The binder covered a surface of the Dyadobacter Rho-binding antiterminator made of short strands, adjoining loops and a little helix, where a hydrophobic patch lay beside charged side chains. The binder was a 119-residue nanobody (VHH), numbered sequentially here, as is the target.

Target: MDLRTTLSVNESFIEMLVDCKNRGAKAEMILDINGLERAEGVIQQIHTDDPNPYIELQDGTKIVEKTIIALNGIFRPEYSGC

Starting nanobody: QVQLVESGGGLVQAGGSLRLSCAASGSISNILLAGWYRQAPGKQRELVAAILDNGGTIYADSVKGRFTISRDNAKNTVYLQMNSLKPGDTAVYYCNLFDWEDGTLDDYWGQGTQVTVSS

All structures and outcomes were computed, not measured. At the start, the nanobody's CDR1 lay against target I30, L36, G73 and F75, and its CDR2 against F75, Y79 and S80. CDR3 covered target E28, I30, L36 to R38, N72 and G73. Each variant carried substitutions in the nanobody and was compared with the incumbent, the best design up to then.

## Variant 1

L52M+N54G+G55K left predicted binding about the same, and the starting design stayed. M52 met target F75 and Y79 as leucine had, consistent with one flexible hydrophobic side chain standing in for another. G54 lost asparagine's contact with target S80, which K55 only grazed.

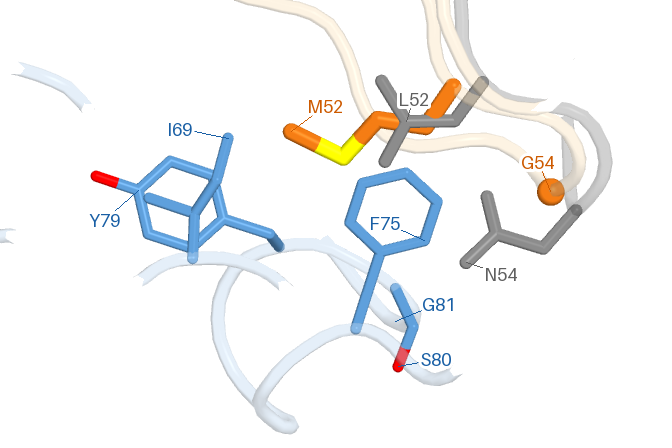
L52M and N54G near target F75, Y79 and S80, with old side chains gray, new ones orange and target residues blue. Each close-up shows one of several predicted models, with close polar atoms joined by dashes; only those that persist from model to model count as bonds in the text.

## Variant 2

F98L+L105E+D107F was predicted to impair binding and was dropped. Binder F98 had rested on target I30, L36, E37 and R38, L105 on E28, I30 and R38, and D107 on R38. The variant could not be placed reliably, but losing a ring and bringing a carboxylate near target E28 were plausible costs.

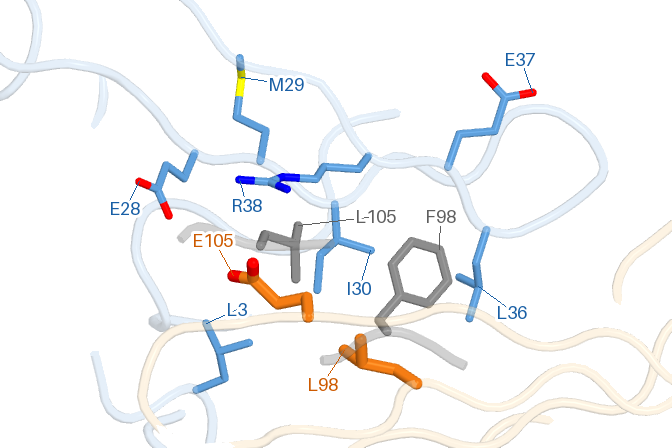
L105E and F98L with target E28, I30, L36 and R38.

## Variant 3

L32I+D53Q+T104R came out behind in the prediction, with no dependable binding geometry. Binder L32 had lain against target G73 and F75, whereas D53 and T104 were marginal to the interface. Isoleucine branches closer to the backbone and may have fitted less well, though its effect was not isolated.

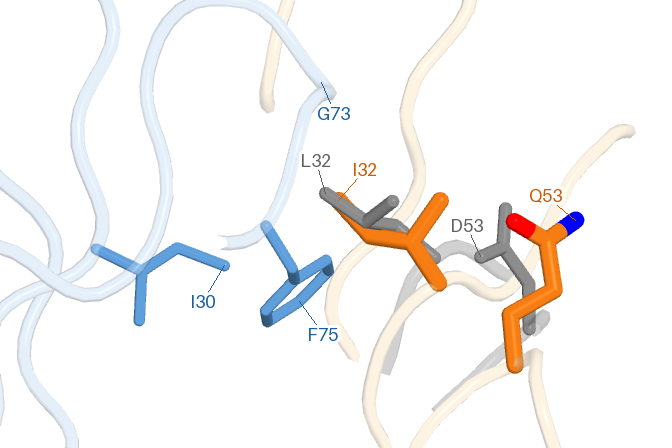
L32I and D53Q beside target I30, G73 and F75.

## Variant 4

T104R+D106E+D107K was expected to be a weaker binder. Its placement was uncertain, but binder D107 had lain against target R38, with D106 at the fringe. Lysine at 107 would set one positive charge beside another, a possible source of the loss.

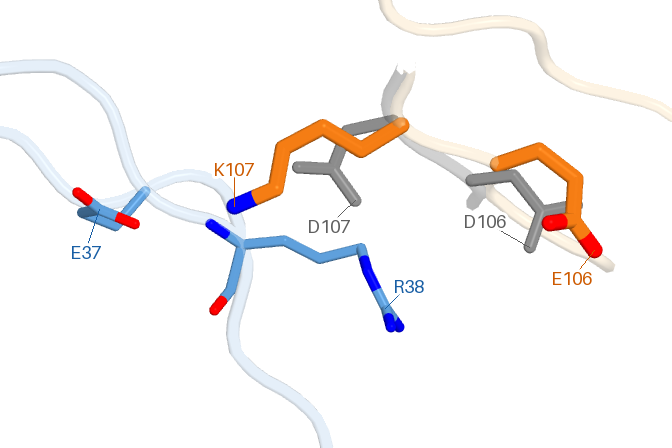
D107K and D106E near target E37 and R38, with the variant laid onto the earlier design's pose.

## Variant 5

The prediction put D53E+N54L+G56E behind the incumbent. Binder N54 had contacted target S80, while G56 had brushed Y79 and G81. No reliable arrangement emerged; glutamate in place of glycine may have crowded or stiffened the CDR2 turn.

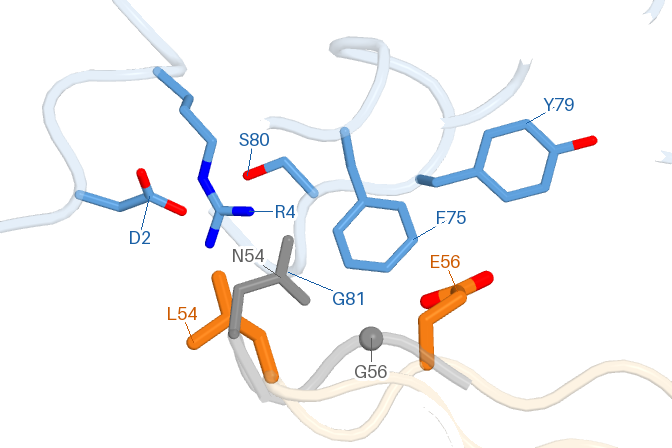
N54L and G56E near target F75, Y79, S80 and G81.

## Variant 6

T104R alone made no appreciable difference to predicted binding and was not kept. Threonine had skimmed target E28, and arginine formed no lasting contact despite its complementary charge. This suggested that the losses in variants 3 and 4 involved their other substitutions.

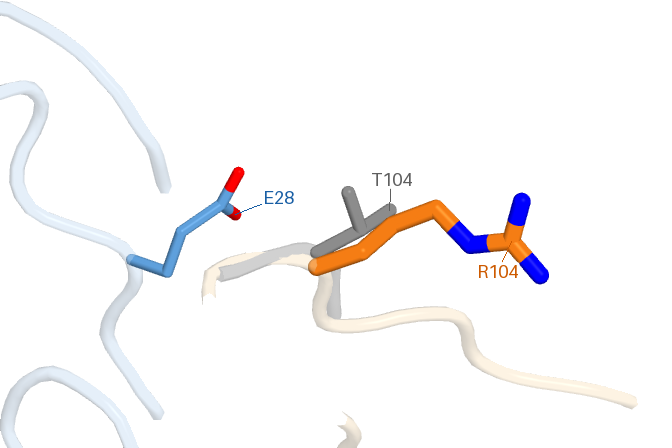
T104R beside target E28.

## Variant 7

L52M+L105N+D107E was predicted to weaken binding, and its position on the target was unresolved. L52M had been tolerated in variant 1, which pointed toward the CDR3 pair. Asparagine would offer target I30 less hydrophobic surface than L105 had, and the longer glutamate might meet target R38 differently.

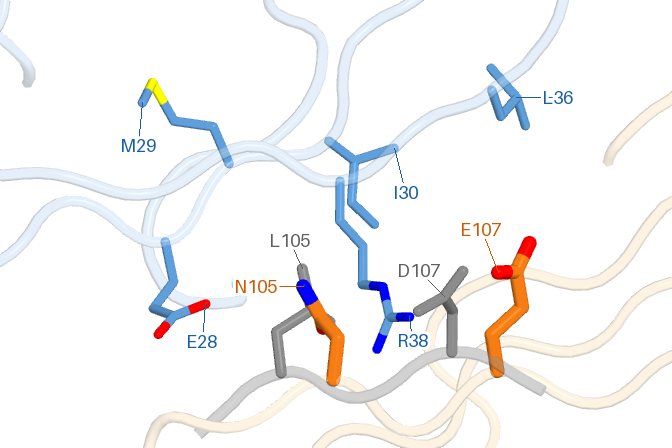
L105N and D107E with target E28, I30 and R38.

## Variant 8

L33I+N54V+I58F was predicted to improve binding and became the incumbent. I33 kept leucine's contacts with target I30, L36 and F75. Where N54 had met target S80, V54 lay against F75 and Y79, rings well suited to a small hydrophobic neighbor. Position 58 traded target Y79 for D2 and R4. The gain could not be assigned to any one substitution.

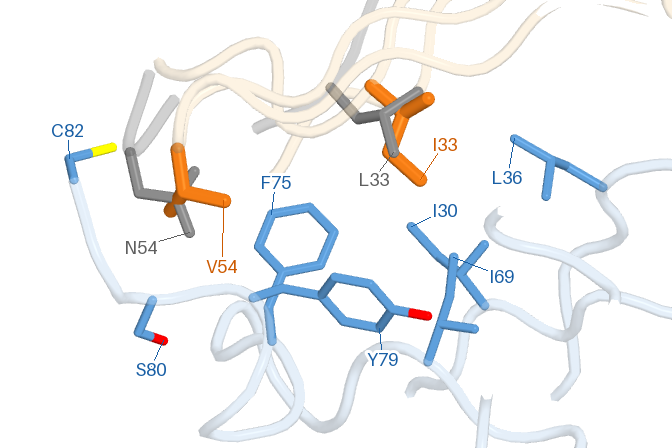
L33I and N54V with target I30, L36, F75 and Y79.

## Variant 9

L52W+V54W+W100S fell far behind in the prediction, without a trustworthy pose. Binder L52 and V54 had shared target F75 and Y79, where two tryptophans may have been too bulky. Serine also removed the ring that had covered target E28, N72 and G73.

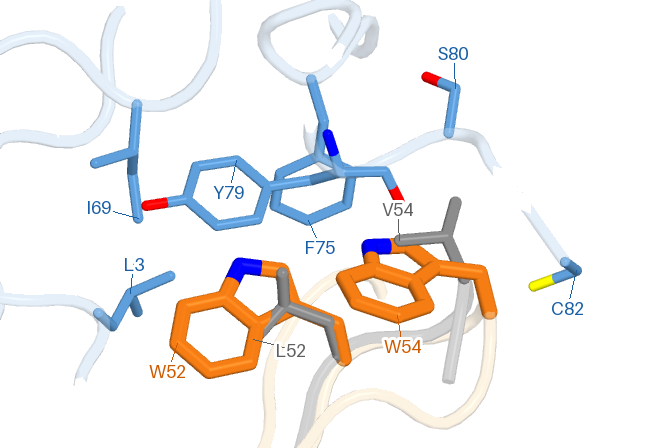
V54W and L52W near target F75 and Y79, with the variant superimposed on the earlier design's pose.

## Variant 10

A weaker binder was expected from L32I+L52V+D106E, which could not be positioned with confidence. Binder L32 had contacted target I30, G73 and F75, and L52 had reached F75 and Y79. Both replacements branch near the backbone, and valine is shorter, so coverage of F75 may have suffered. Binder D106 had been peripheral.

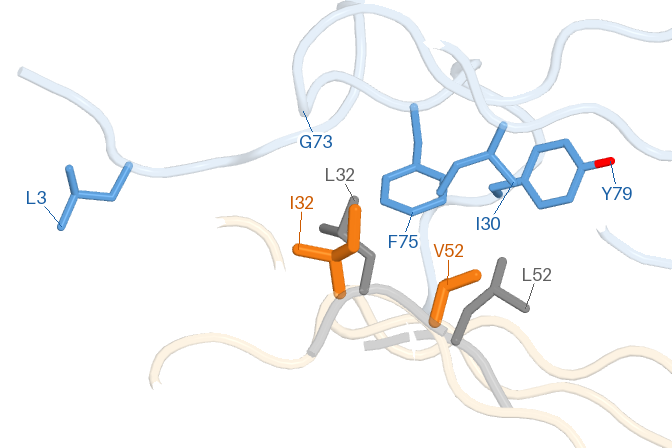
L32I and L52V beside target I30, G73, F75 and Y79.

## Variant 11

L52T+F98I+L105V was predicted to impair binding severely. All three original side chains had covered hydrophobic parts of the target: F75 and Y79 for L52, I30 and L36 for F98, and I30 for L105. Smaller replacements probably left gaps, although the modelled complex was too uncertain to show them.

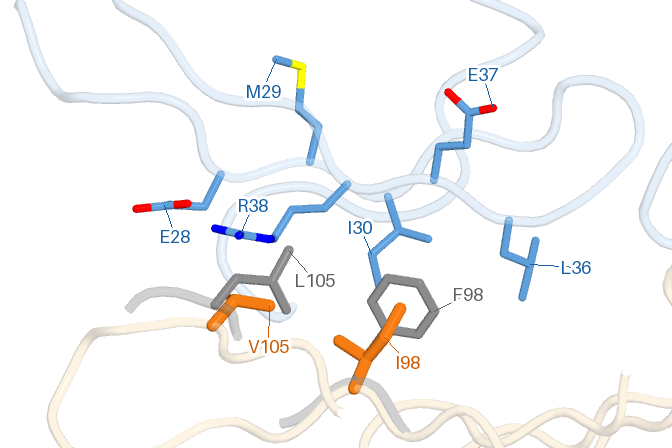
F98I and L105V near target I30, L36 and R38, with the variant overlaid on the earlier design's pose.

## Variant 12

L52F+D53S+D106S came out ahead in the prediction and was carried forward. F52 retained target F75 and Y79, now with a ring against their rings. The serines, like the aspartates before them, only grazed target F75 and R38. Binder V54 gained contact with target S80, and binder G56 formed a main-chain hydrogen bond with Y79. CDR2 may therefore have seated more closely, though the three substitutions were not separated.

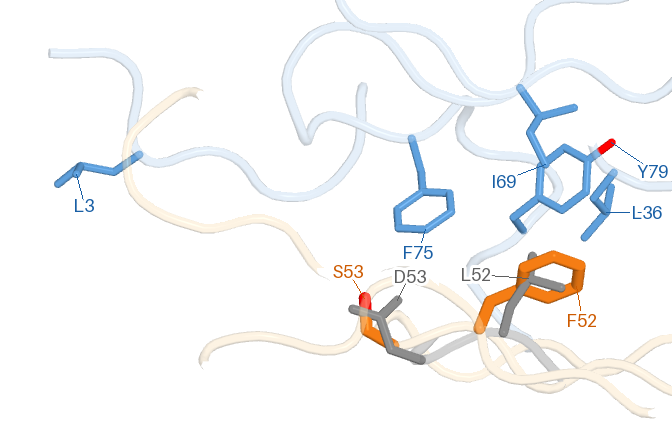
L52F and D53S with target L36, F75 and Y79.

## Variant 13

F98H+T104L+D107S was expected to be a much weaker binder and had no well-defined placement. Histidine put a more polar ring where binder F98 had covered target I30 and L36. Serine removed the charge behind the incumbent's salt bridge from D107 to target R38. Either could have mattered more than the change at the peripheral T104.

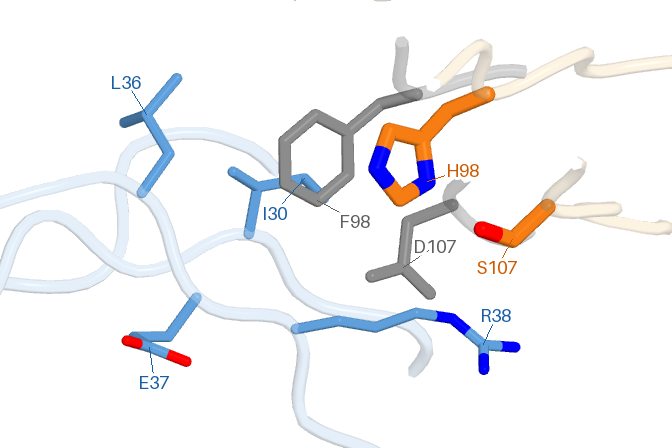
F98H and D107S with target I30, L36 and R38.

## Variant 14

W100M on its own was predicted to improve binding and gave the next incumbent. Tryptophan had touched target E28, N72 and G73, whereas methionine touched only N72. The contacts did not explain the gain, though a slimmer, flexible side chain may have been easier to accommodate at this polar edge.

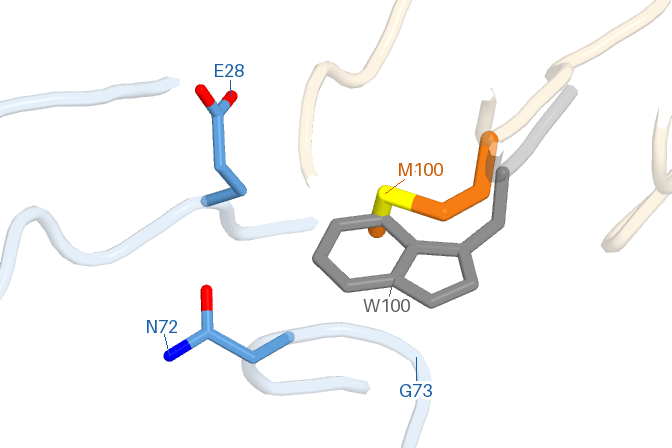
W100M beside target E28, N72 and G73.

## Variant 15

With I28L+A34M+T104R, a stronger binder was expected, and all three substitutions were kept. Binder positions 28 and 34 had no persistent target contact before or after. R104 lay close to target K26, a like charge, where threonine had brushed E28. Binder D107 gained packing against target R38. An indirect effect on loop shape was possible, but the cause remained unclear.

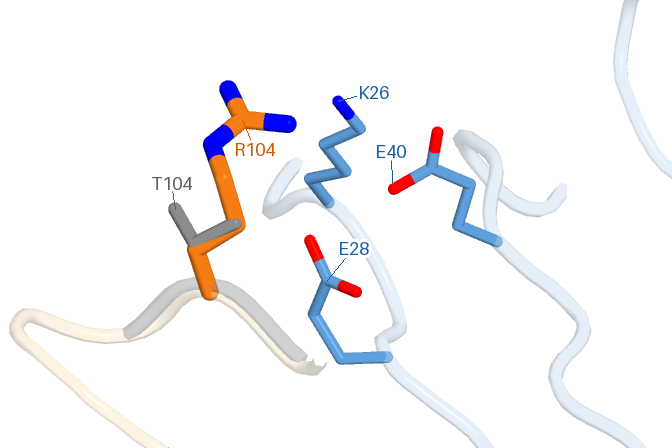
T104R near target K26, E28 and E40.

## Variant 16

F98Y alone came out far behind in the prediction and was rejected. Tyrosine kept the contacts with target I30, L36 and R38, lost E37, and added a hydrogen bond to the L36 backbone. That bond evidently did not compensate: the hydroxyl may have been costly to bury or may have shifted the ring.

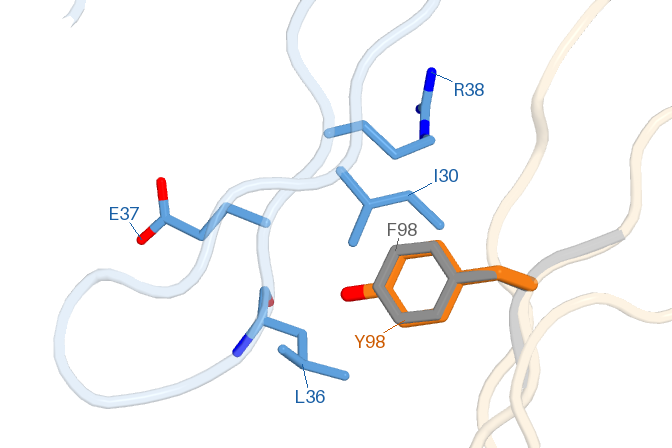
F98Y with target I30, L36, E37 and R38.

## The final design and the target's preferences

Variant 15 was the best design, combining the substitutions from variants 8, 12, 14 and 15. It was predicted to bind far better than the start, with moderate confidence in the modelled interface.

Final nanobody: QVQLVESGGGLVQAGGSLRLSCAASGSLSNILIMGWYRQAPGKQRELVAAIFSVGGTFYADSVKGRFTISRDNAKNTVYLQMNSLKPGDTAVYYCNLFDMEDGRLSDYWGQGTQVTVSS

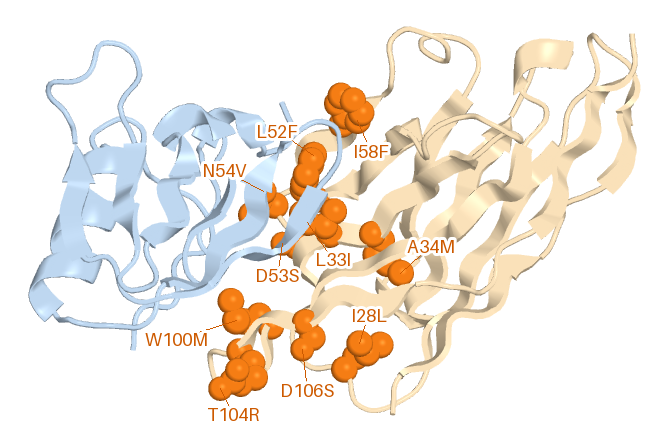
The whole final complex, with the target pale blue, the binder pale orange and side chains that differ from the start as orange spheres.

The predictions favored hydrophobic coverage of target I30, L36, F75 and Y79. Binder L32, I33, F98 and L105 supplied it around I30, while aromatic F52 and compact V54 covered F75 and Y79. Main-chain hydrogen bonds accompanied this packing, from binder V54 to target G81, G56 to Y79, and L105 to E28 and R38. The framework's Y37 bonded to the target L36 backbone. At the edges, the favored design paired an aspartate at 107 with target R38 and had methionine in place of tryptophan at 100.

The clearest thing to avoid was replacing binder F98, where even an added hydroxyl carried a large predicted penalty. Evidence from combined substitutions, and thus less certain, also argued against isoleucine at 32, small branched residues at 52, paired tryptophans at 52 and 54, glutamate at 56, smaller or polar residues at 105, and replacing D107.